Minibinder variants against ribosomal silencing factor RsfS

A tryptophan on one of the target's strands was the landmark of this site, lying near a helical stretch of tyrosines and leucines and among scattered charged side chains. The target was ribosomal silencing factor RsfS from Coriobacteriia, and the binder was a 65-residue miniprotein. Nothing was measured in a lab: every structure and every verdict on a change was computed.

Target sequence: MAVTSLELAKTAAIAADQKKAEDILVLDLTGLSDVCDYFVICTGGNARLADAIVDEVREKVTANCGVRPISTEGRDGLNWILIDYGSVVVHVFQPEVRSYYRLERLWADAPRIELDIEGAMTSEIPCADLPEDALAPAFELSEDDLVDNLPESVDPTE

Starting binder: PAEFSRRFERLLRRLFARLARGETATIEVGDERFTLEPGEFTEEGQEEFDRFLDAVRALRRRARQ

This is the structural model for those sequences.
Amino acid sequence: MAVTSLELAKTAAIAADQKKAEDILVLDLTGLSDVCDYFVICTGGNARLADAIVDEVREKVTANCGVRPISTEGRDGLNWILIDYGSVVVHVFQPEVRSYYRLERLWADAPRIELDIEGAMTSEIPCADLPEDALAPAFELSEDDLVDNLPESVDPTE
Amino acid sequence: PAEFSRRFERLLRRLFARLARGETATIEVGDERFTLEPGEFTEEGQEEFDRFLDAVRALRRRARQ
Repeated sequence: MAVTSLELAKTAAIAADQKKAEDILVLDLTGLSDVCDYFVICTGGNARLADAIVDEVREKVTANCGVRPISTEGRDGLNWILIDYGSVVVHVFQPEVRSYYRLERLWADAPRIELDIEGAMTSEIPCADLPEDALAPAFELSEDDLVDNLPESVDPTE
Repeated sequence: PAEFSRRFERLLRRLFARLARGETATIEVGDERFTLEPGEFTEEGQEEFDRFLDAVRALRRRARQ
């Protein structure tokens, strides 16, 4: 039984809400990225809440979608926890950290899918109706965006 | 087609993983270099992160023209 990236993102967002996460955003990256379909960003009011949110998200995604994370980062500090499901990435921040990074700005052009759990799901957020945003005389790729100091691959690819 | 975008998005994902772990990371965006220090929450660190975000957004905007 295959689950879509959207269903995974919704499952994660609903789980976060059930654990009292605040400022839950689901960003639709499908028109902007070929690597990641959705970001789920939310706030846990303190470290214990952030940890509980992570537990609930992982539990519900496993139970309802049958999917485990590729990685979970940041559980040692609980300031910023990143749960990577591949096509969906979940970010759980404490409030000060959320305000410091304001990570959603990186995709300011992405439509937001707001899951209004009190009622019906909000209509599509009309942000990205311009497919020409993706047309680019690409920056000629060479090594402009390589980072020599980030060899953080744990993929056992042969 | 989106070869650059795909590689860059993978790079961003690994960068955020390091920052979430509390590790300092250095990244080049275009010909600019940024050092991102998690956990310090200083004004200087925030300005550096803001410049990094602006650089990424500018890069994406150019890629979409």

The binder's first helix lay across target Val35, Glu73 and Trp80, and its second ran along target Tyr100 to Trp107. Each variant was compared with the baseline, the best design up to then, beginning with this one.

The first variant had tyrosine in place of Ala20, tyrosine in place of Ala58 and methionine in place of Leu59. Ala20 had rested against target Glu73 and Trp80, while the other two met Phe139 in the target's tail, Ala58 only faintly. The prediction was a large loss, with no reliable binding arrangement. A ring may not have fitted at position 20, though that replacement was not isolated.

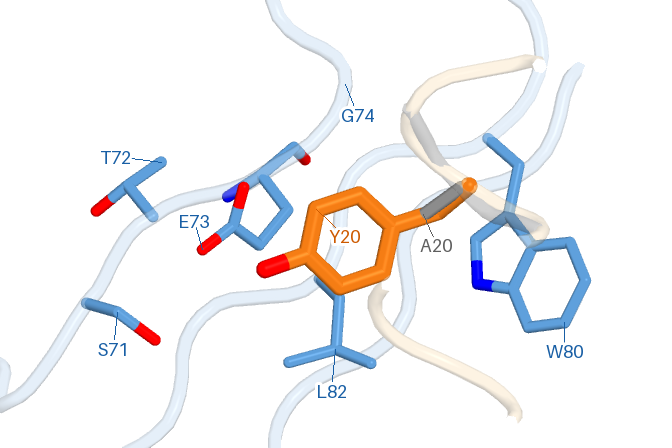
Tyrosine in place of Ala20, laid onto the earlier pose near target Glu73 and Trp80, with the old side chain gray, the new one orange and target residues blue. In every panel, a dashed line is a polar contact in that particular model; the discussion ignores those that don't recur across predictions.

Next, asparagine alone went in place of Ala20, the first-helix contact with target Glu73 and Trp80. It came out behind in the prediction. Asn20 met target Gly74 and Trp80 and hydrogen-bonded to the latter's backbone, but the binder shifted and its Arg6 lost a salt bridge to target Asp34. The spot probably suited a small side chain.

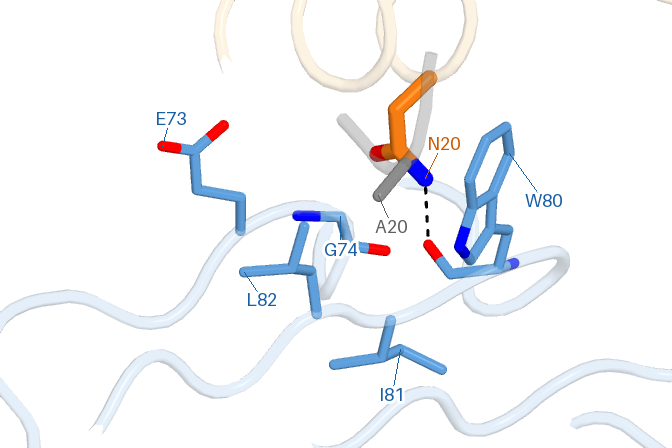
Asparagine in place of Ala20, near target Glu73, Gly74 and Trp80.

Another variant combined lysine in place of Leu19, methionine in place of Gln46 and leucine in place of Phe49. Leu19 had touched target Trp80, Gln46 had hydrogen-bonded with target Tyr100, and Phe49 had lain against target Tyr101 and Leu103. The set was predicted to be very harmful. No dependable complex emerged, perhaps because hydrophobic cover and side-chain hydrogen bonding were weakened together.

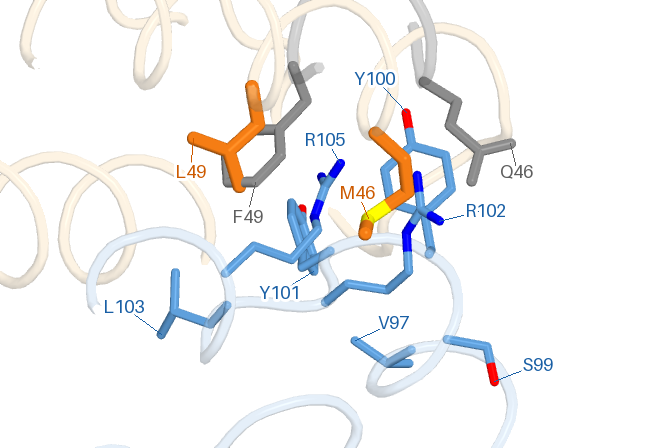
Methionine in place of Gln46 and leucine in place of Phe49, laid onto the earlier pose near target Tyr100, Tyr101 and Leu103.

Glutamate in place of Gln65 changed the binder's terminal residue, which had grazed target Leu135. This was predicted to be harmless but no help, and was not kept. The pose moved and Glu65 found no lasting partner, suggesting that the old contact mattered little.

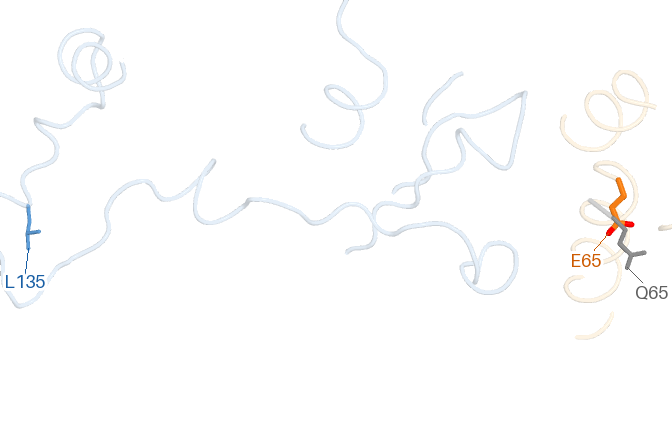
Glutamate in place of Gln65, near target Leu135.

Tyrosine went in place of Glu40, a loop residue with no consistent target contact. The variant came out ahead in the prediction and became the baseline. Tyr40 made no stable contact either, so any benefit was presumably indirect. In the shifted pose, binder Arg18 formed a salt bridge with Asp148 in the target's tail, and binder Glu32 and Asp54 reached target Leu135 and Leu130.

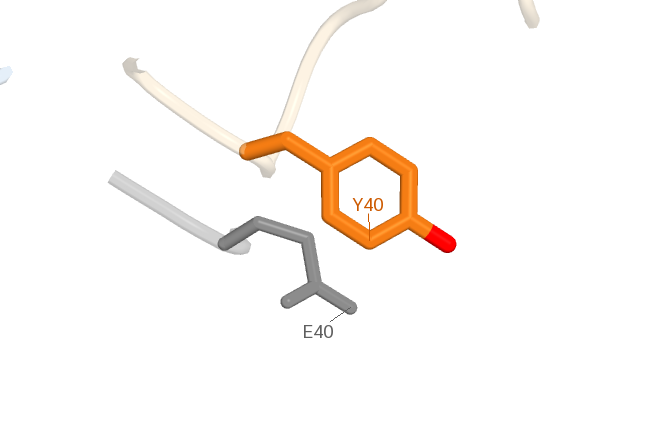
Tyrosine in place of Glu40, with no target residue close enough to draw.

On this baseline came serine in place of Glu9, leucine in place of Arg13 and asparagine in place of Arg64. Glu9 had touched target Ser33 and Val35, and the arginines had formed salt bridges with target Asp84 and Asp109, respectively. The result was a predicted loss. Ser9 hydrogen-bonded to target Ser33, Leu13 met target Val35 and Phe39, and Asn64 lost contact. The new interactions may not have made up for the old.

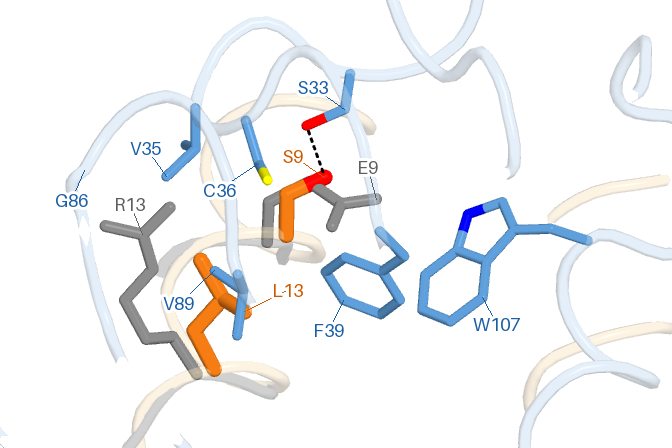
Leucine in place of Arg13 and serine in place of Glu9, near target Ser33, Val35 and Phe39.

Glutamine in place of Arg14 altered a first-helix residue that had leaned on target Leu146. It was predicted to be harmful. Gln14 only brushed target Leu150, and the bridge from binder Arg18 to target Asp148 disappeared. Less positive charge may have suited the acidic tail less well.

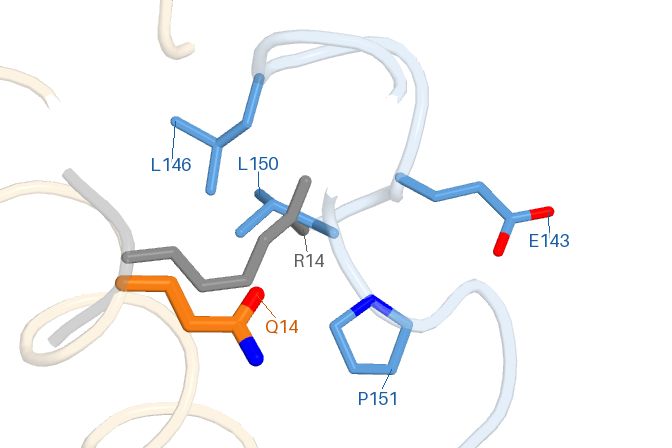
Glutamine in place of Arg14, near target Leu146 and Leu150.

Valine in place of Leu11, tryptophan in place of Ala25 and glutamate in place of Gln46 were tried together. Leu11 had met target Leu141 and Leu146, Ala25 had no regular partner, and Gln46 had bonded with target Tyr100. The variant fell far behind in the prediction, and its placement was uncertain. Glutamate cannot donate a side-chain hydrogen bond to a backbone carbonyl, which was one possible cause among several.

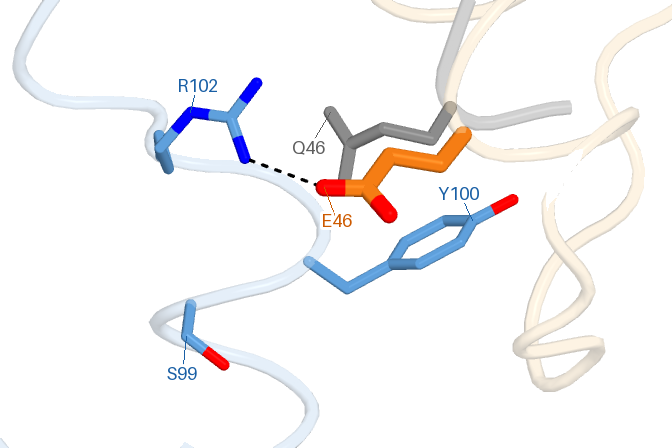
Glutamate in place of Gln46, near target Ser99, Tyr100 and Arg102.

Isoleucine was put in place of Glu37, a loop residue just within reach of target Tyr100. A predicted loss followed. Ile37 only skimmed target Tyr100 and Tyr101 while tail contacts rearranged, so it probably added a hydrophobic group without burying it.

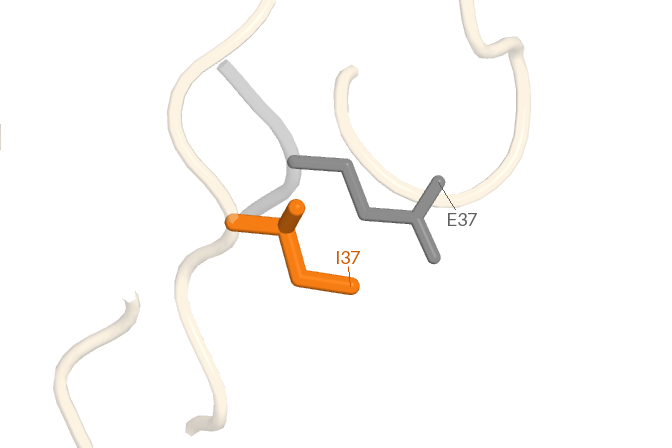
Isoleucine in place of Glu37, with no target residue close enough to draw.

Then came aspartate in place of Phe16, phenylalanine in place of Ile27 and proline in place of Phe41. Phe16 had sat among target Trp80, Leu103 and Trp107, Ile27 against target Leu146, and Phe41 against target Val97 and Tyr100. Together they were predicted to be severely harmful, leaving no trustworthy pose. Burying a charge in the hydrophobic patch at position 16 was a plausible but unisolated cause.

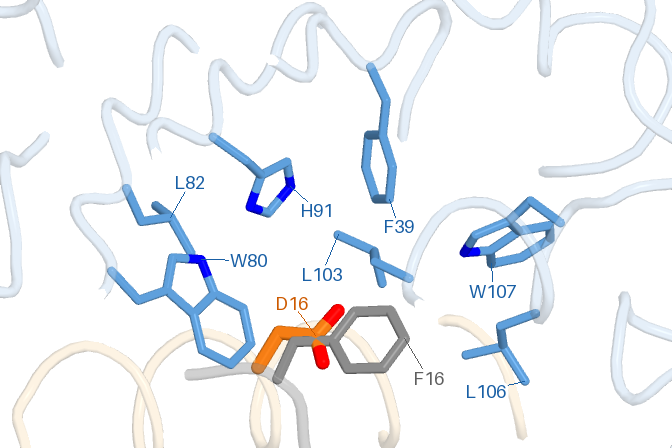
Aspartate in place of Phe16, among target Trp80, Leu103, Leu106 and Trp107.

A further variant had methionine in place of Glu9, lysine in place of Arg14 and tryptophan in place of Phe41. The old residues had touched, in order, target Ser33 and Val35, Leu146, and Val97 and Tyr100. It came out far behind in the prediction. Met9 moved to target Phe39 and Trp107, Lys14 hardly reached the tail, and Trp41 kept the old partners. Binder Gln46 lost its hydrogen bond to the target Tyr100 backbone, which may have contributed.

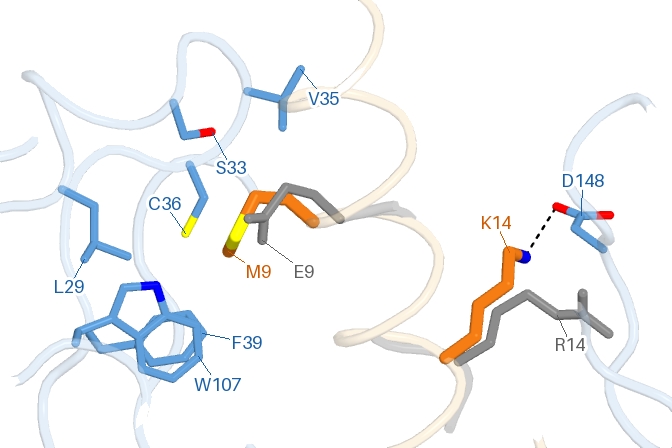
Methionine in place of Glu9 and lysine in place of Arg14, near target Ser33, Val35, Phe39 and Trp107.

Phenylalanine in place of Ile27, the strand residue against target Leu146, was also tried alone. The prediction showed a loss. Phe27 added contact with target Leu150, but binder Arg14 and Arg18 lost their holds on target Leu146 and Asp148, as though the ring had displaced the tail.

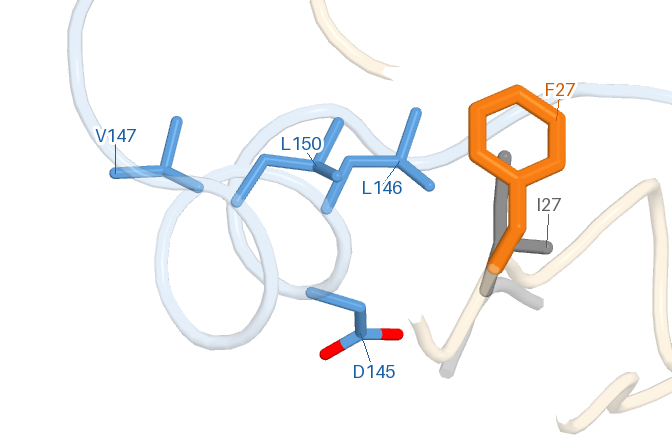
Phenylalanine in place of Ile27, near target Leu146 and Leu150.

Asparagine in place of Ser5 changed a residue in glancing contact with target Leu32. This was predicted to be harmful. Asn5 held no contact, and in the altered pose binder Phe16 parted from target Trp107. Nothing local explained the shift.

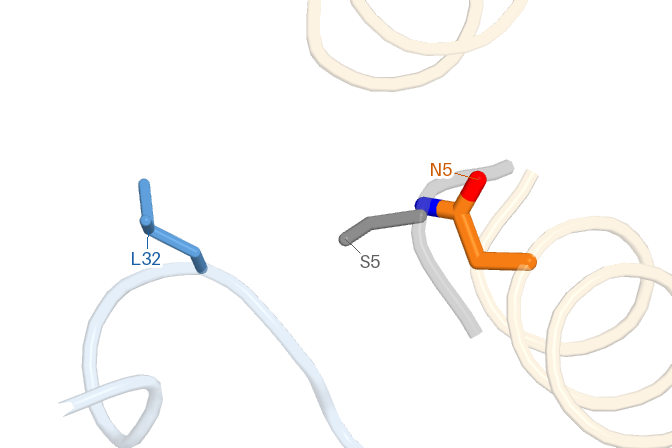
Asparagine in place of Ser5, near target Leu32.

Aspartate went in place of Glu23, a loop residue without a persistent target partner. The variant came out behind in the prediction. Asp23 had no partner either, and tail contacts were lost elsewhere, for no evident reason.

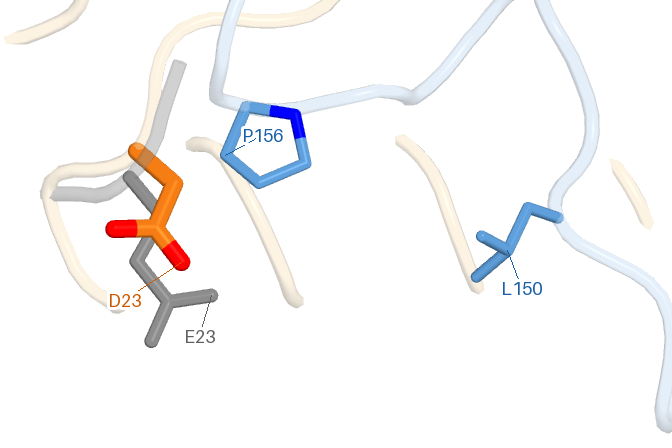
Aspartate in place of Glu23, with target Leu150 and Pro156.

Serine in place of Arg13 changed the residue that had paired with target Asp84 and hydrogen-bonded to the target Gly86 backbone. This brought a large predicted loss. Ser13 made no lasting contact, and binder Gln46 again lost its bond to the target Tyr100 backbone. Serine was probably too short to reach the target.

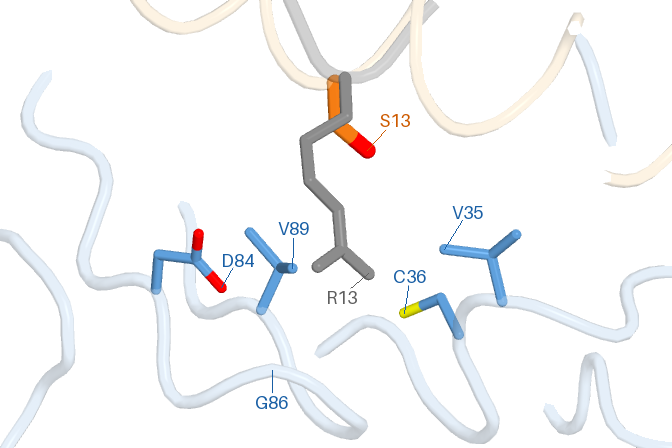
Serine in place of Arg13, near target Asp84, Gly86 and Val89.

Glutamine in place of Arg13 was combined with aspartate in place of Thr24 and tyrosine in place of Phe41. Arg13 had bridged to target Asp84, Thr24 had no consistent contact, and Phe41 had lain on target Val97 and Tyr100. The large predicted gain made this the baseline. Gln13 rested on target Val89, Asp24 stayed free, and Tyr41 kept the old partners. As the pose shifted, binder Phe4 reached target Trp107 and binder Glu9 hydrogen-bonded to target Ser33 and the Asp34 backbone. Better overall seating may have been the reason.

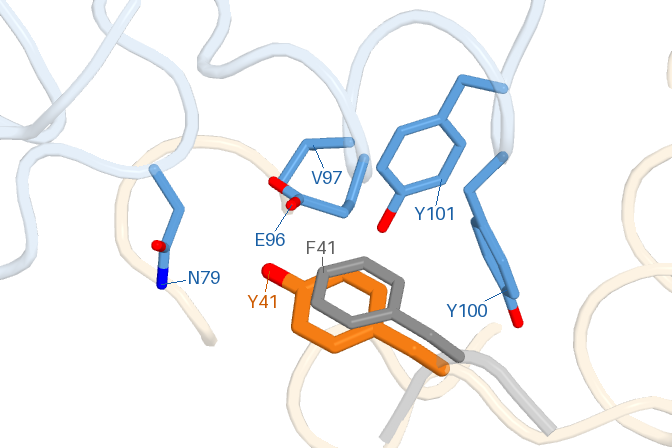
Tyrosine in place of Phe41, near target Val97 and Tyr100.

Arginine then returned in place of Gln13, which had touched target Val89. The predicted effect was neutral, and glutamine stayed. Arg13 regained its bonds to target Asp84 and Gly86, so reach apparently mattered more than charge here. The preceding gain therefore probably came from Asp24, Tyr41 or both.

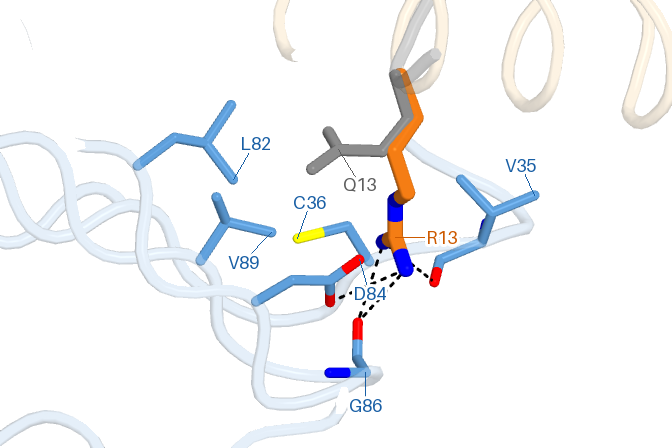
Arginine in place of Gln13, near target Asp84, Gly86 and Val89.

Proline went in place of Glu43, early in the second helix and without regular target contact. It was predicted to be harmless, with no gain, and was not kept. The pose moved, but Pro43 also stayed clear of the target. A helix's first turn often tolerates proline.

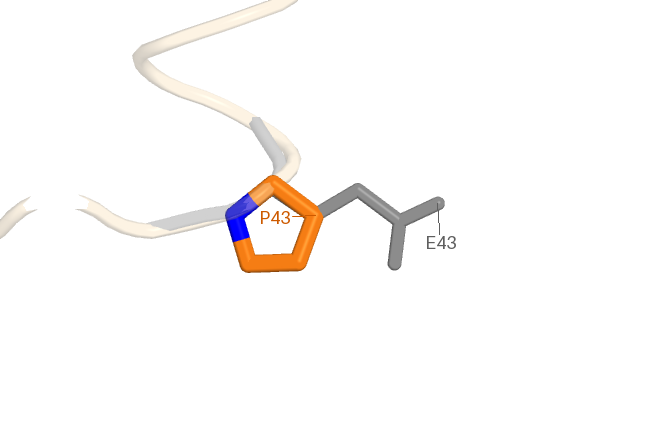
Proline in place of Glu43, with the old binder laid onto the new pose and no target residue close enough to draw.

The best design carried Gln13, Asp24, Tyr40 and Tyr41. It came out far ahead of the start in the prediction, with a confidently modelled interface.

Final binder: PAEFSRRFERLLQRLFARLARGEDATIEVGDERFTLEPGYYTEEGQEEFDRFLDAVRALRRRARQ

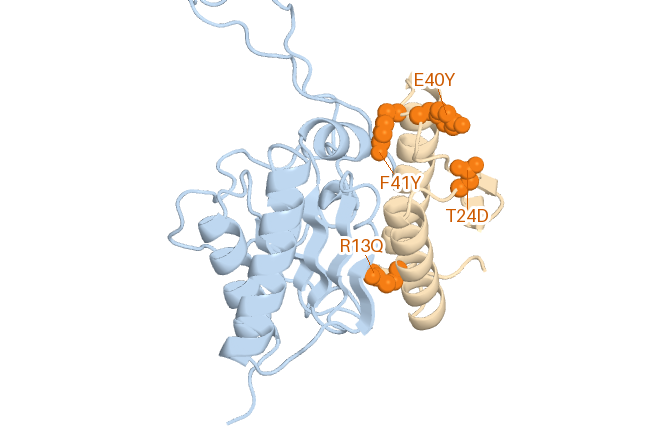
The final complex, with the target pale blue, the binder pale orange and the side chains that differ from the start as orange spheres.

For this target, the predictions favored hydrophobic cover of Trp80 and the Tyr100 to Trp107 stretch, supplied by binder Phe4, Phe16, Leu19, Phe49, Leu53 and Val56. They favored a small residue at binder position 20 and a long one, glutamine or arginine, at 13. Around target Tyr100, the best model had tyrosine at 41 and hydrogen bonds from Gly45 and Gln46. Its salt bridges joined binder Arg21 to target Glu73, binder Asp50 to target Arg102 and Arg105, and binder Arg60 and Arg64 to target Asp109. Many of these roles rested on modelled contacts or grouped replacements alone.

The predictions argued against enlarging Ala20, shortening position 13 to serine and, less certainly, charging position 16 or replacing Gln46. They also gave little reason to rely on the target's tail, where contacts came and went and the best design kept no steady hold.